# Substitutions in a minibinder designed against an octanoyltransferase

Target, an octanoyltransferase from Alphaproteobacteria: MTRDRIEYFIDKQSISYPFAIKFMESKVDKIKSGLSKEFIWFLEHNEIYTAGTSARNEDLLDSKKFPIYQTNRGGQYTYHGPGQRIIYLMLDLKRRGYNIRRFINQLESWIIKSLKTIDIESHTNQDKIGIWVSKKGGPKLSEEKIASIGLRIRKGITFHGICLNVNPNLENYKGIKPCGFSSEETTSLEDIGIKISQKELDEVLINNFEKVFEAELLLTQTLS

Starting binder, 81 residues: MDDFEEFDTDVENTNLKKLFDKYPEYFSEESKKFLRSAKKLKVIVANNYVAFENEDGDVLMLQDLPKEMLKFLKEFFRKSQ

Structure prediction before any mutation:
Amino acid sequence: MTRDRIEYFIDKQSISYPFAIKFMESKVDKIKSGLSKEFIWFLEHNEIYTAGTSARNEDLLDSKKFPIYQTNRGGQYTYHGPGQRIIYLMLDLKRRGYNIRRFINQLESWIIKSLKTIDIESHTNQDKIGIWVSKKGGPKLSEEKIASIGLRIRKGITFHGICLNVNPNLENYKGIKPCGFSSEETTSLEDIGIKISQKELDEVLINNFEKVFEAELLLTQTLS
Amino acid sequence: MDDFEEFDTDVENTNLKKLFDKYPEYFSEESKKFLRSAKKLKVIVANNYVAFENEDGDVLMLQDLPKEMLKFLKEFFRKSQ
């Protein structure tokens, strides 16, 4: 049995959002035509707000704080900036039985297992997509989102993906209502008291991806 | 256990205007264009998202929707099937 071999690259610089979108769209086309392997891109963006397919005008509270990009990924408004690990996934659903629901469940399992590896209990919410942790000292229904899921699919190939809050400035969420929540409903590894190097976190994410998706990730030397 | 429903619908027989008028804040002009341009849609309504797939394998995902909207979508597409 041959495991899927998926290329990945870890960007060390903040990446402009328009560049990332053009790169992903091109990669999707190459994957569909058989000219490229599936690809996973680890990065960060400079501070921006993005508006997904479910974004409502009233959810933009401060239109002048950061550049704003309209996008066709799933979800509402979100924030990107330094300290947020972004993982963009350009994966062919047909290779995995073409099941959007199963794919989302795999993404959730991947992040939950990765957080478990660093001793963080996390869970999904049946009403709100994302990965959540319970508030320290709060009631069971008191939870905060630590990772966001937003996907787009073209020609059966995914793009966009996962955002995991490592140590971003959580005050920047105050300019939007992500998923209809107040800014008080987001958290980060730093906010819950976890210190981990980016290198160690990326290794945890890669190892757990390989287990959940039954794949081999191959590091590339350049973004191509 | 995942709680979801799947539907197959012909767009020409689907009253998309009723959907857009009831939930205007959740359908951008781009989302409306996507849905109107499809001939057939495969629709998955889960507890916390809906996915609309056209005949080309392009998917519109809507996430973080109110529970009453997801219930409405299930009933709406049940009647359109």

The site includes a target strand spanning Ile149 to Arg154, a helix bearing Ile100, Arg101 and Ile104, and loops around Thr53, Gly74 and Asp127. The binder lays its fourth strand across this surface, pairing backbones with target Ile153, Lys155 and Gly156.

All structures and changes in binding described here are computed, not measured. Each mutant is compared with the parent, the best design up to that point, and substitutions always refer to the binder.

## E25D

E25D leaves predicted affinity essentially unchanged. Binder Glu25, in a loop, rests against target Arg56. The shorter aspartate keeps that contact and adds a salt bridge, but also lies near target Glu58, whose like charge may offset the gain.

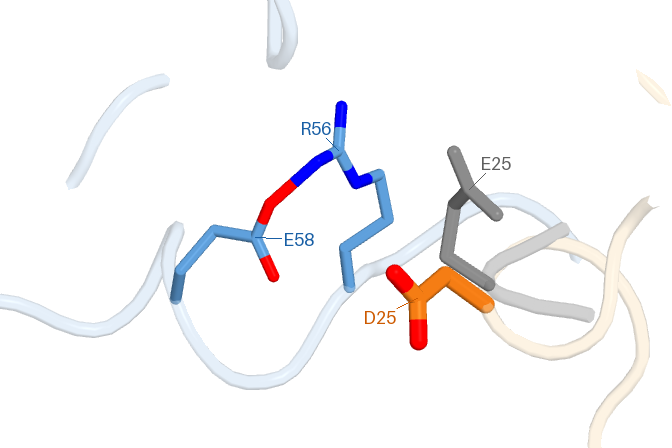
E25D beside target Arg56 and Glu58, with the old side chain in gray, the new one in orange and target residues in blue. In every panel, a dashed line is a polar contact in that particular model; some don't hold up in repeat predictions, and the text doesn't count them.

## F4H and A51K

This double mutant scores far below the parent. Binder Phe4, in a loop, lies against target Arg101, while Ala51, in the third strand, grazes target Ile100. The mutant cannot be placed reliably, so its contacts are unknown. A long, charged lysine beside isoleucine is a plausible liability, but its effect cannot be separated from that of histidine.

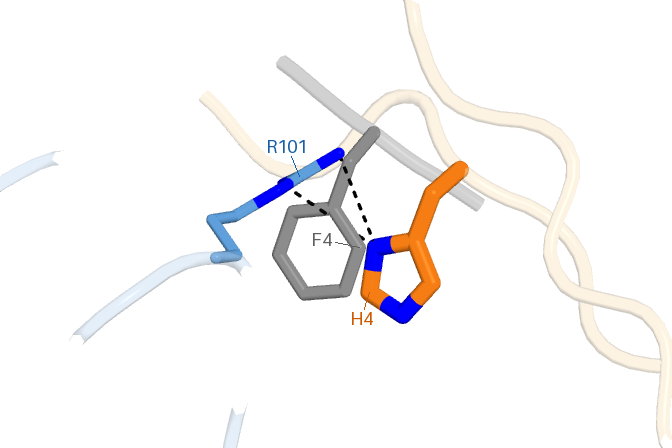
F4H with target Arg101.

## N48T and D56Y

Together, N48T and D56Y score level with the parent. Binder Asn48 hydrogen-bonds to the backbone of target Asn125 and lies along Gln126 to Ile129. Threonine gives up the bond and the Gln126 contact, apparently at little cost. In another binder loop, Tyr56 only brushes target Lys155, as aspartate does.

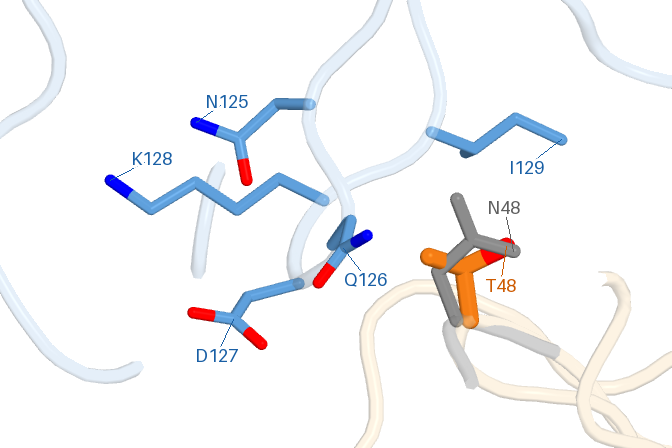
N48T with the target loop from Asn125 to Ile129.

## Q63M

Q63M is expected neither to help nor to hurt. Like glutamine, methionine at this fourth-strand position contacts target Gly74, Gly75 and Ile129 and bonds through its backbone to Ser54. Lacking the side-chain amide, it loses a hydrogen bond to the backbone of target Ile149. New contacts from binder Tyr26 to target Ser54, and from binder Asn48 to target Gln126, may compensate.

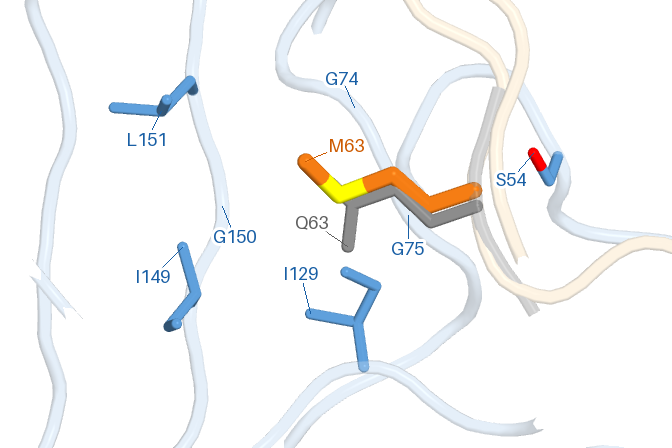
Q63M among target Ser54, Gly74, Gly75, Ile129 and Ile149.

## D64K

Predicted affinity is lower with D64K. Binder Asp64, just past the fourth strand, makes a backbone hydrogen bond to target Gln76, whereas lysine merely leans on that residue. Binder Lys67 also loses its packing against target Asp127. The charge reversal may be the underlying problem, since target Lys128 is nearby.

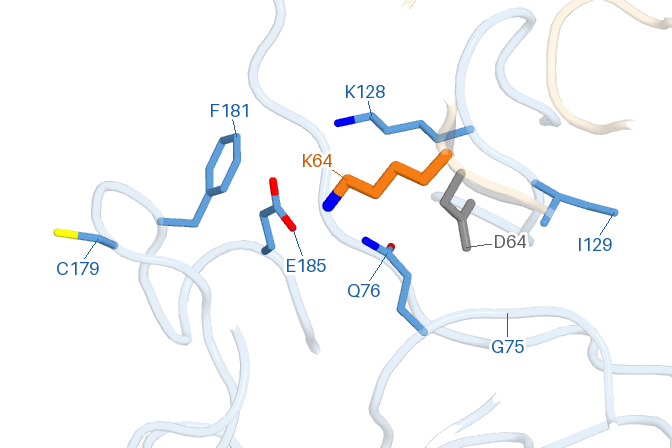
D64K with target Gln76, Lys128, Ile129 and Cys179.

## N47S

N47S makes no appreciable difference to the prediction. Binder Asn47 sits in a loop at the fringe of target Gln126 and Asp127. Serine settles against Gln126 and hydrogen-bonds to its backbone, a bond that may do little more than replace one to water.

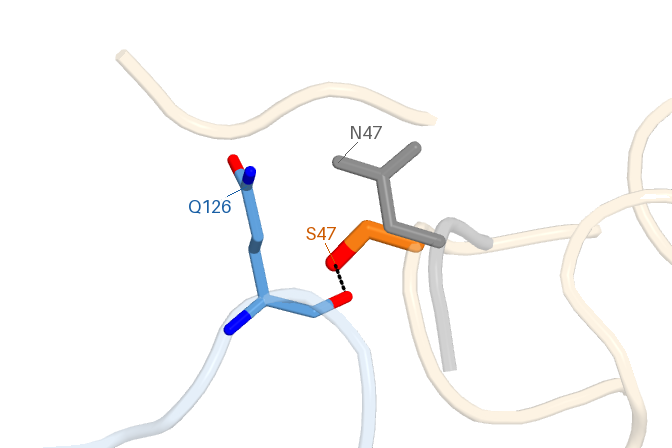
N47S beside target Gln126.

## M61F

M61F scores above the parent and replaces it. Binder Met61, in the fourth strand, contributes a backbone hydrogen bond to target Thr53. Phenylalanine keeps this bond and adds packing against target Ile100, Leu151, Arg152 and Ile153. The rigid ring probably fills this largely hydrophobic patch better than a slender methionine.

Binder Val59 and Leu60 also gain contacts with target Arg152, and binder Ile44 with target Arg101. Binder Lys67 loses its packing on target Asp127 here too, so that loss alone is unlikely to explain D64K.

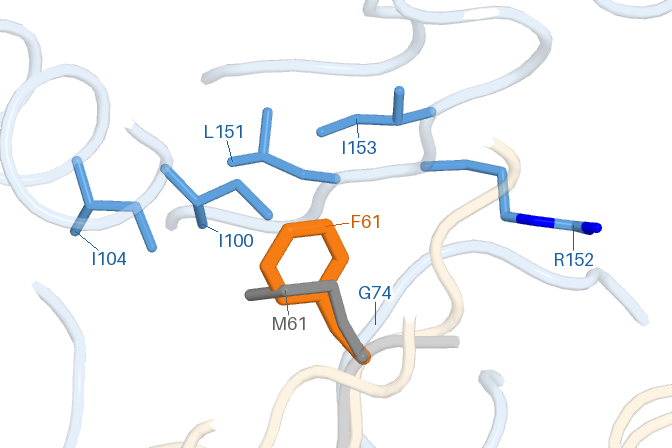
M61F among target Ile100, Ile104, Leu151, Arg152 and Ile153.

## E30F

On the Phe61 parent, E30F is predicted to be neutral. Binder Glu30, in the second helix, scarcely reaches target Asn72. Phenylalanine does meet it, but a polar loop residue probably offers a ring little, and binder Val59 and Leu60 lose their contacts with target Arg152.

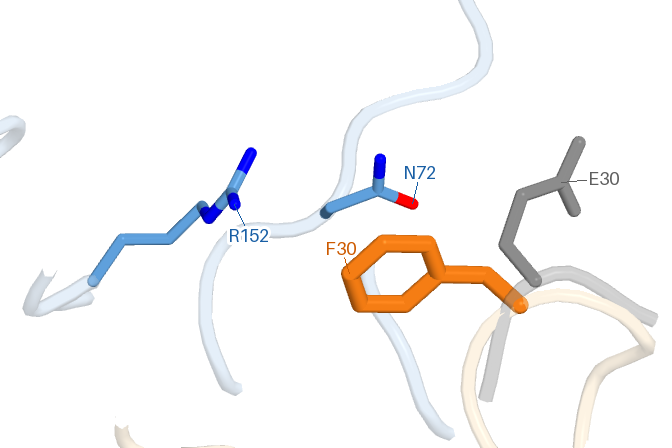
E30F with target Asn72 and Arg152.

## E25D and N47T

Combining E25D with N47T yields a score close to the parent's. Binder Asp25 again sits by target Arg56 and Glu58, this time without a salt bridge. Binder Thr47, like serine before it, bonds to the backbone of target Gln126. The backbone bond from binder Asp64 to target Gln76 disappears, suggesting that it is not essential in itself.

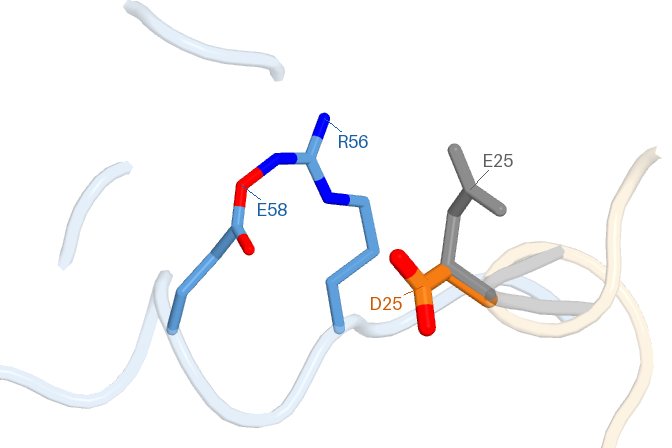
E25D with target Arg56 and Glu58.

## F4Y and E25D

Predicted affinity holds steady with F4Y and E25D. Binder Tyr4 preserves the ring contact with target Arg101 and adds a hydrogen bond, while Asp25 stays against target Arg56. Both retain the chemical character of the original residues, and the extra bond brings no evident net gain.

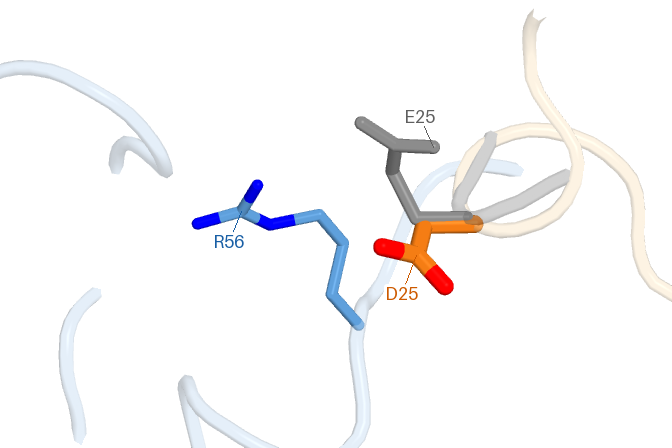
E25D next to target Arg56.

## F4W

The F4W mutant scores on a par with the parent. Tryptophan lies against target Arg101 just as phenylalanine does. Aromatic rings suit arginine's flat, cationic end, but the larger ring finds no additional partner.

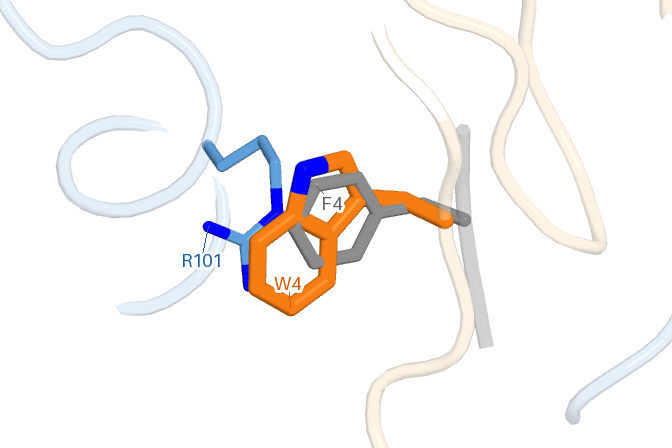
F4W against target Arg101.

## S31Y

No real change in affinity is predicted for S31Y. Binder Ser31, in the second helix, makes only glancing contact with target Thr53. Tyrosine packs against it, but binder Leu60 loses its own Thr53 contact and Phe61 loses target Arg152. The added bulk seems to trade one contact for others.

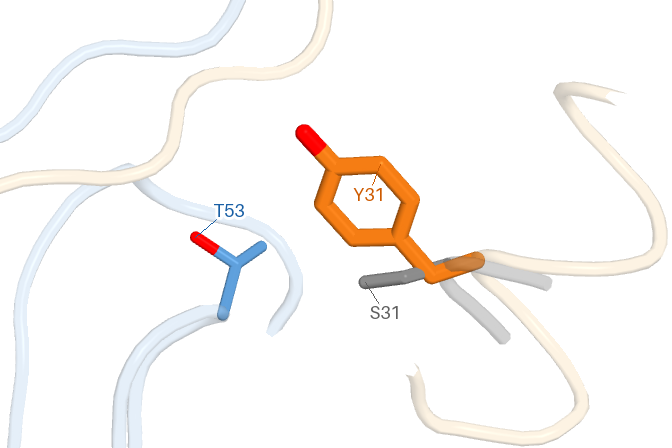
S31Y beside target Thr53.

## E53L and F61R

E53L with F61R is expected to hurt binding severely. In the parent, binder Glu53, in the third strand, touches and hydrogen-bonds to target Tyr98, and Phe61 covers the hydrophobic patch. No dependable binding geometry emerges for the mutant. Leucine cannot make the side-chain bond, and arginine would bring charge among nonpolar residues; either or both could be responsible.

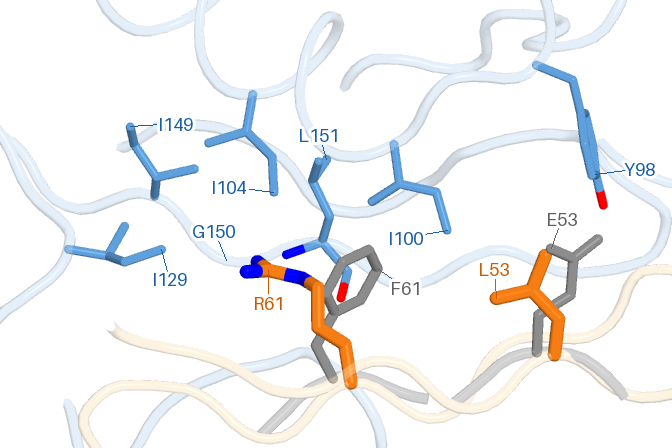
F61R and E53L with target Tyr98, Ile100, Ile104 and Leu151.

## S31T and G57I

Predicted affinity is higher with S31T and G57I, and this mutant becomes the parent. Binder Gly57, in the fourth strand, pairs with the backbone of target Lys155 and Gly156. Isoleucine preserves the pairing and adds packing against target Tyr98 and Gly156; its branched side chain also suits a strand.

Binder Thr31 remains as marginal to target Thr53 as serine, and binder Ile44 loses contact with target Arg101. The contacts point toward Ile57, but neither substitution is tested alone.

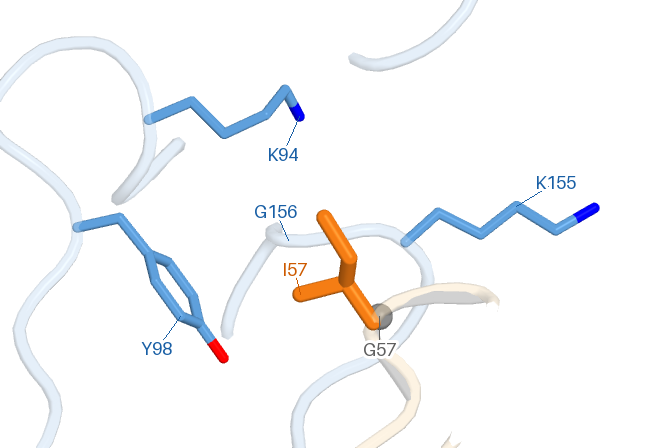
G57I with target Lys94, Tyr98, Lys155 and Gly156.

## N47Q

N47Q scores much the same as the new parent. The longer amide reaches target Gln126, while binder Asp64 loses contact with target Lys128. As with serine and threonine, closer contact from this loop position brings no predicted benefit.

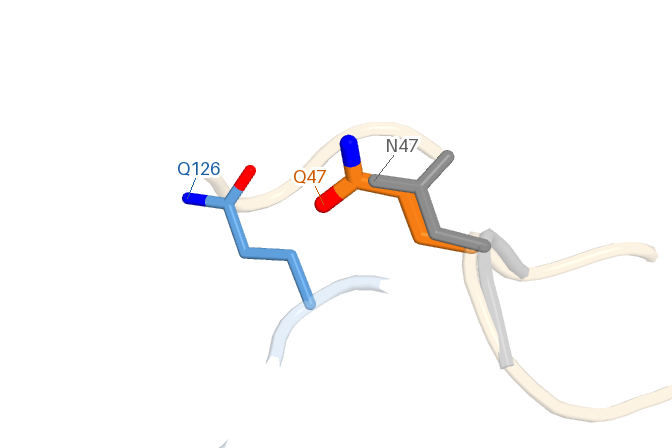
N47Q beside target Gln126.

## F4Y and F61E

With F4Y and F61E, predicted affinity is much lower. Binder Tyr4 again touches and bonds to target Arg101. Glu61, however, loses phenylalanine's packing and the backbone bond to target Thr53, only skimming Leu151 and nearby residues. Binder Ile44 and Glu53 disengage from target Ile100 and Tyr98, respectively, although binder Glu30 gains a bond to target Asn72.

Because F4Y is tolerated alongside E25D, the likelier cause is a carboxylate facing the hydrophobic patch.

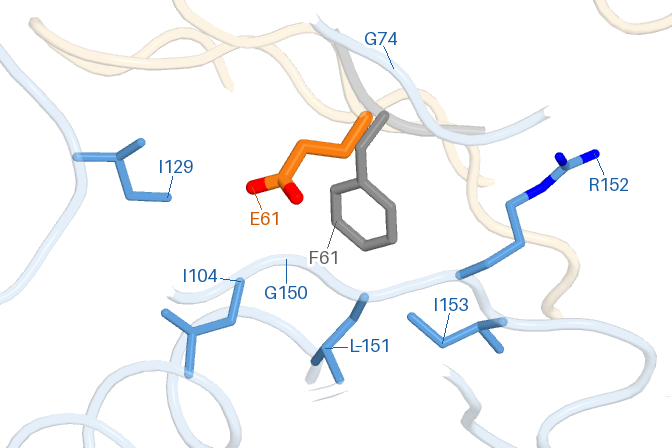
F61E among target Gly74, Ile104, Ile129, Leu151 and Ile153.

## The resulting design

The best design carries S31T, G57I and M61F. It scores far above the starting binder, and its interface is modelled with confidence.

Final sequence: MDDFEEFDTDVENTNLKKLFDKYPEYFSEETKKFLRSAKKLKVIVANNYVAFENEDIDVLFLQDLPKEMLKFLKEFFRKSQ

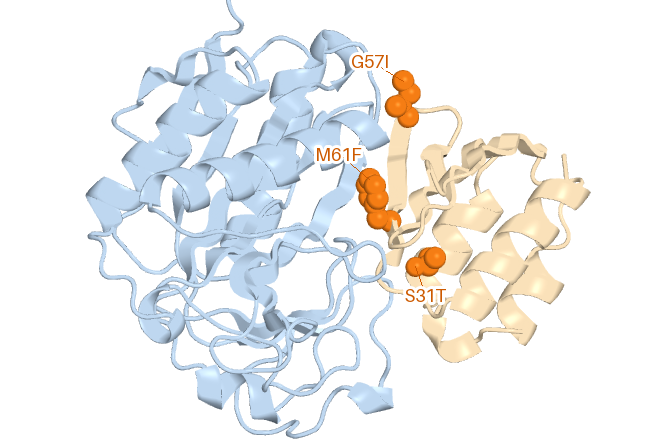
The final complex, with the target in pale blue, the binder in pale orange and side chains that differ from the start as orange spheres.

## What the target favors

The predictions favor a binder strand, residues 57 to 63, that combines backbone hydrogen bonds with nonpolar packing. The clearest preference is for phenylalanine at binder position 61, against target Ile100, Leu151 and Ile153. Binder Val59 shares this patch, and isoleucine at 57 probably helps by covering target Tyr98.

Around this core, the models retain binder Glu53 against target Tyr98, Asp64 near target Lys128, and salt bridges from binder Asp2 and Lys67 to target Arg101 and Asp127. Binder position 4 accepts phenylalanine, tyrosine or tryptophan, and 63 accepts glutamine or methionine. The substitutions tried at 25, 30, 47, 48 and 56 offer no predicted gain.

The predictions argue against lysine at binder position 64, against the F4H and A51K pair, and above all against charge at 61, although that inference rests on double mutants.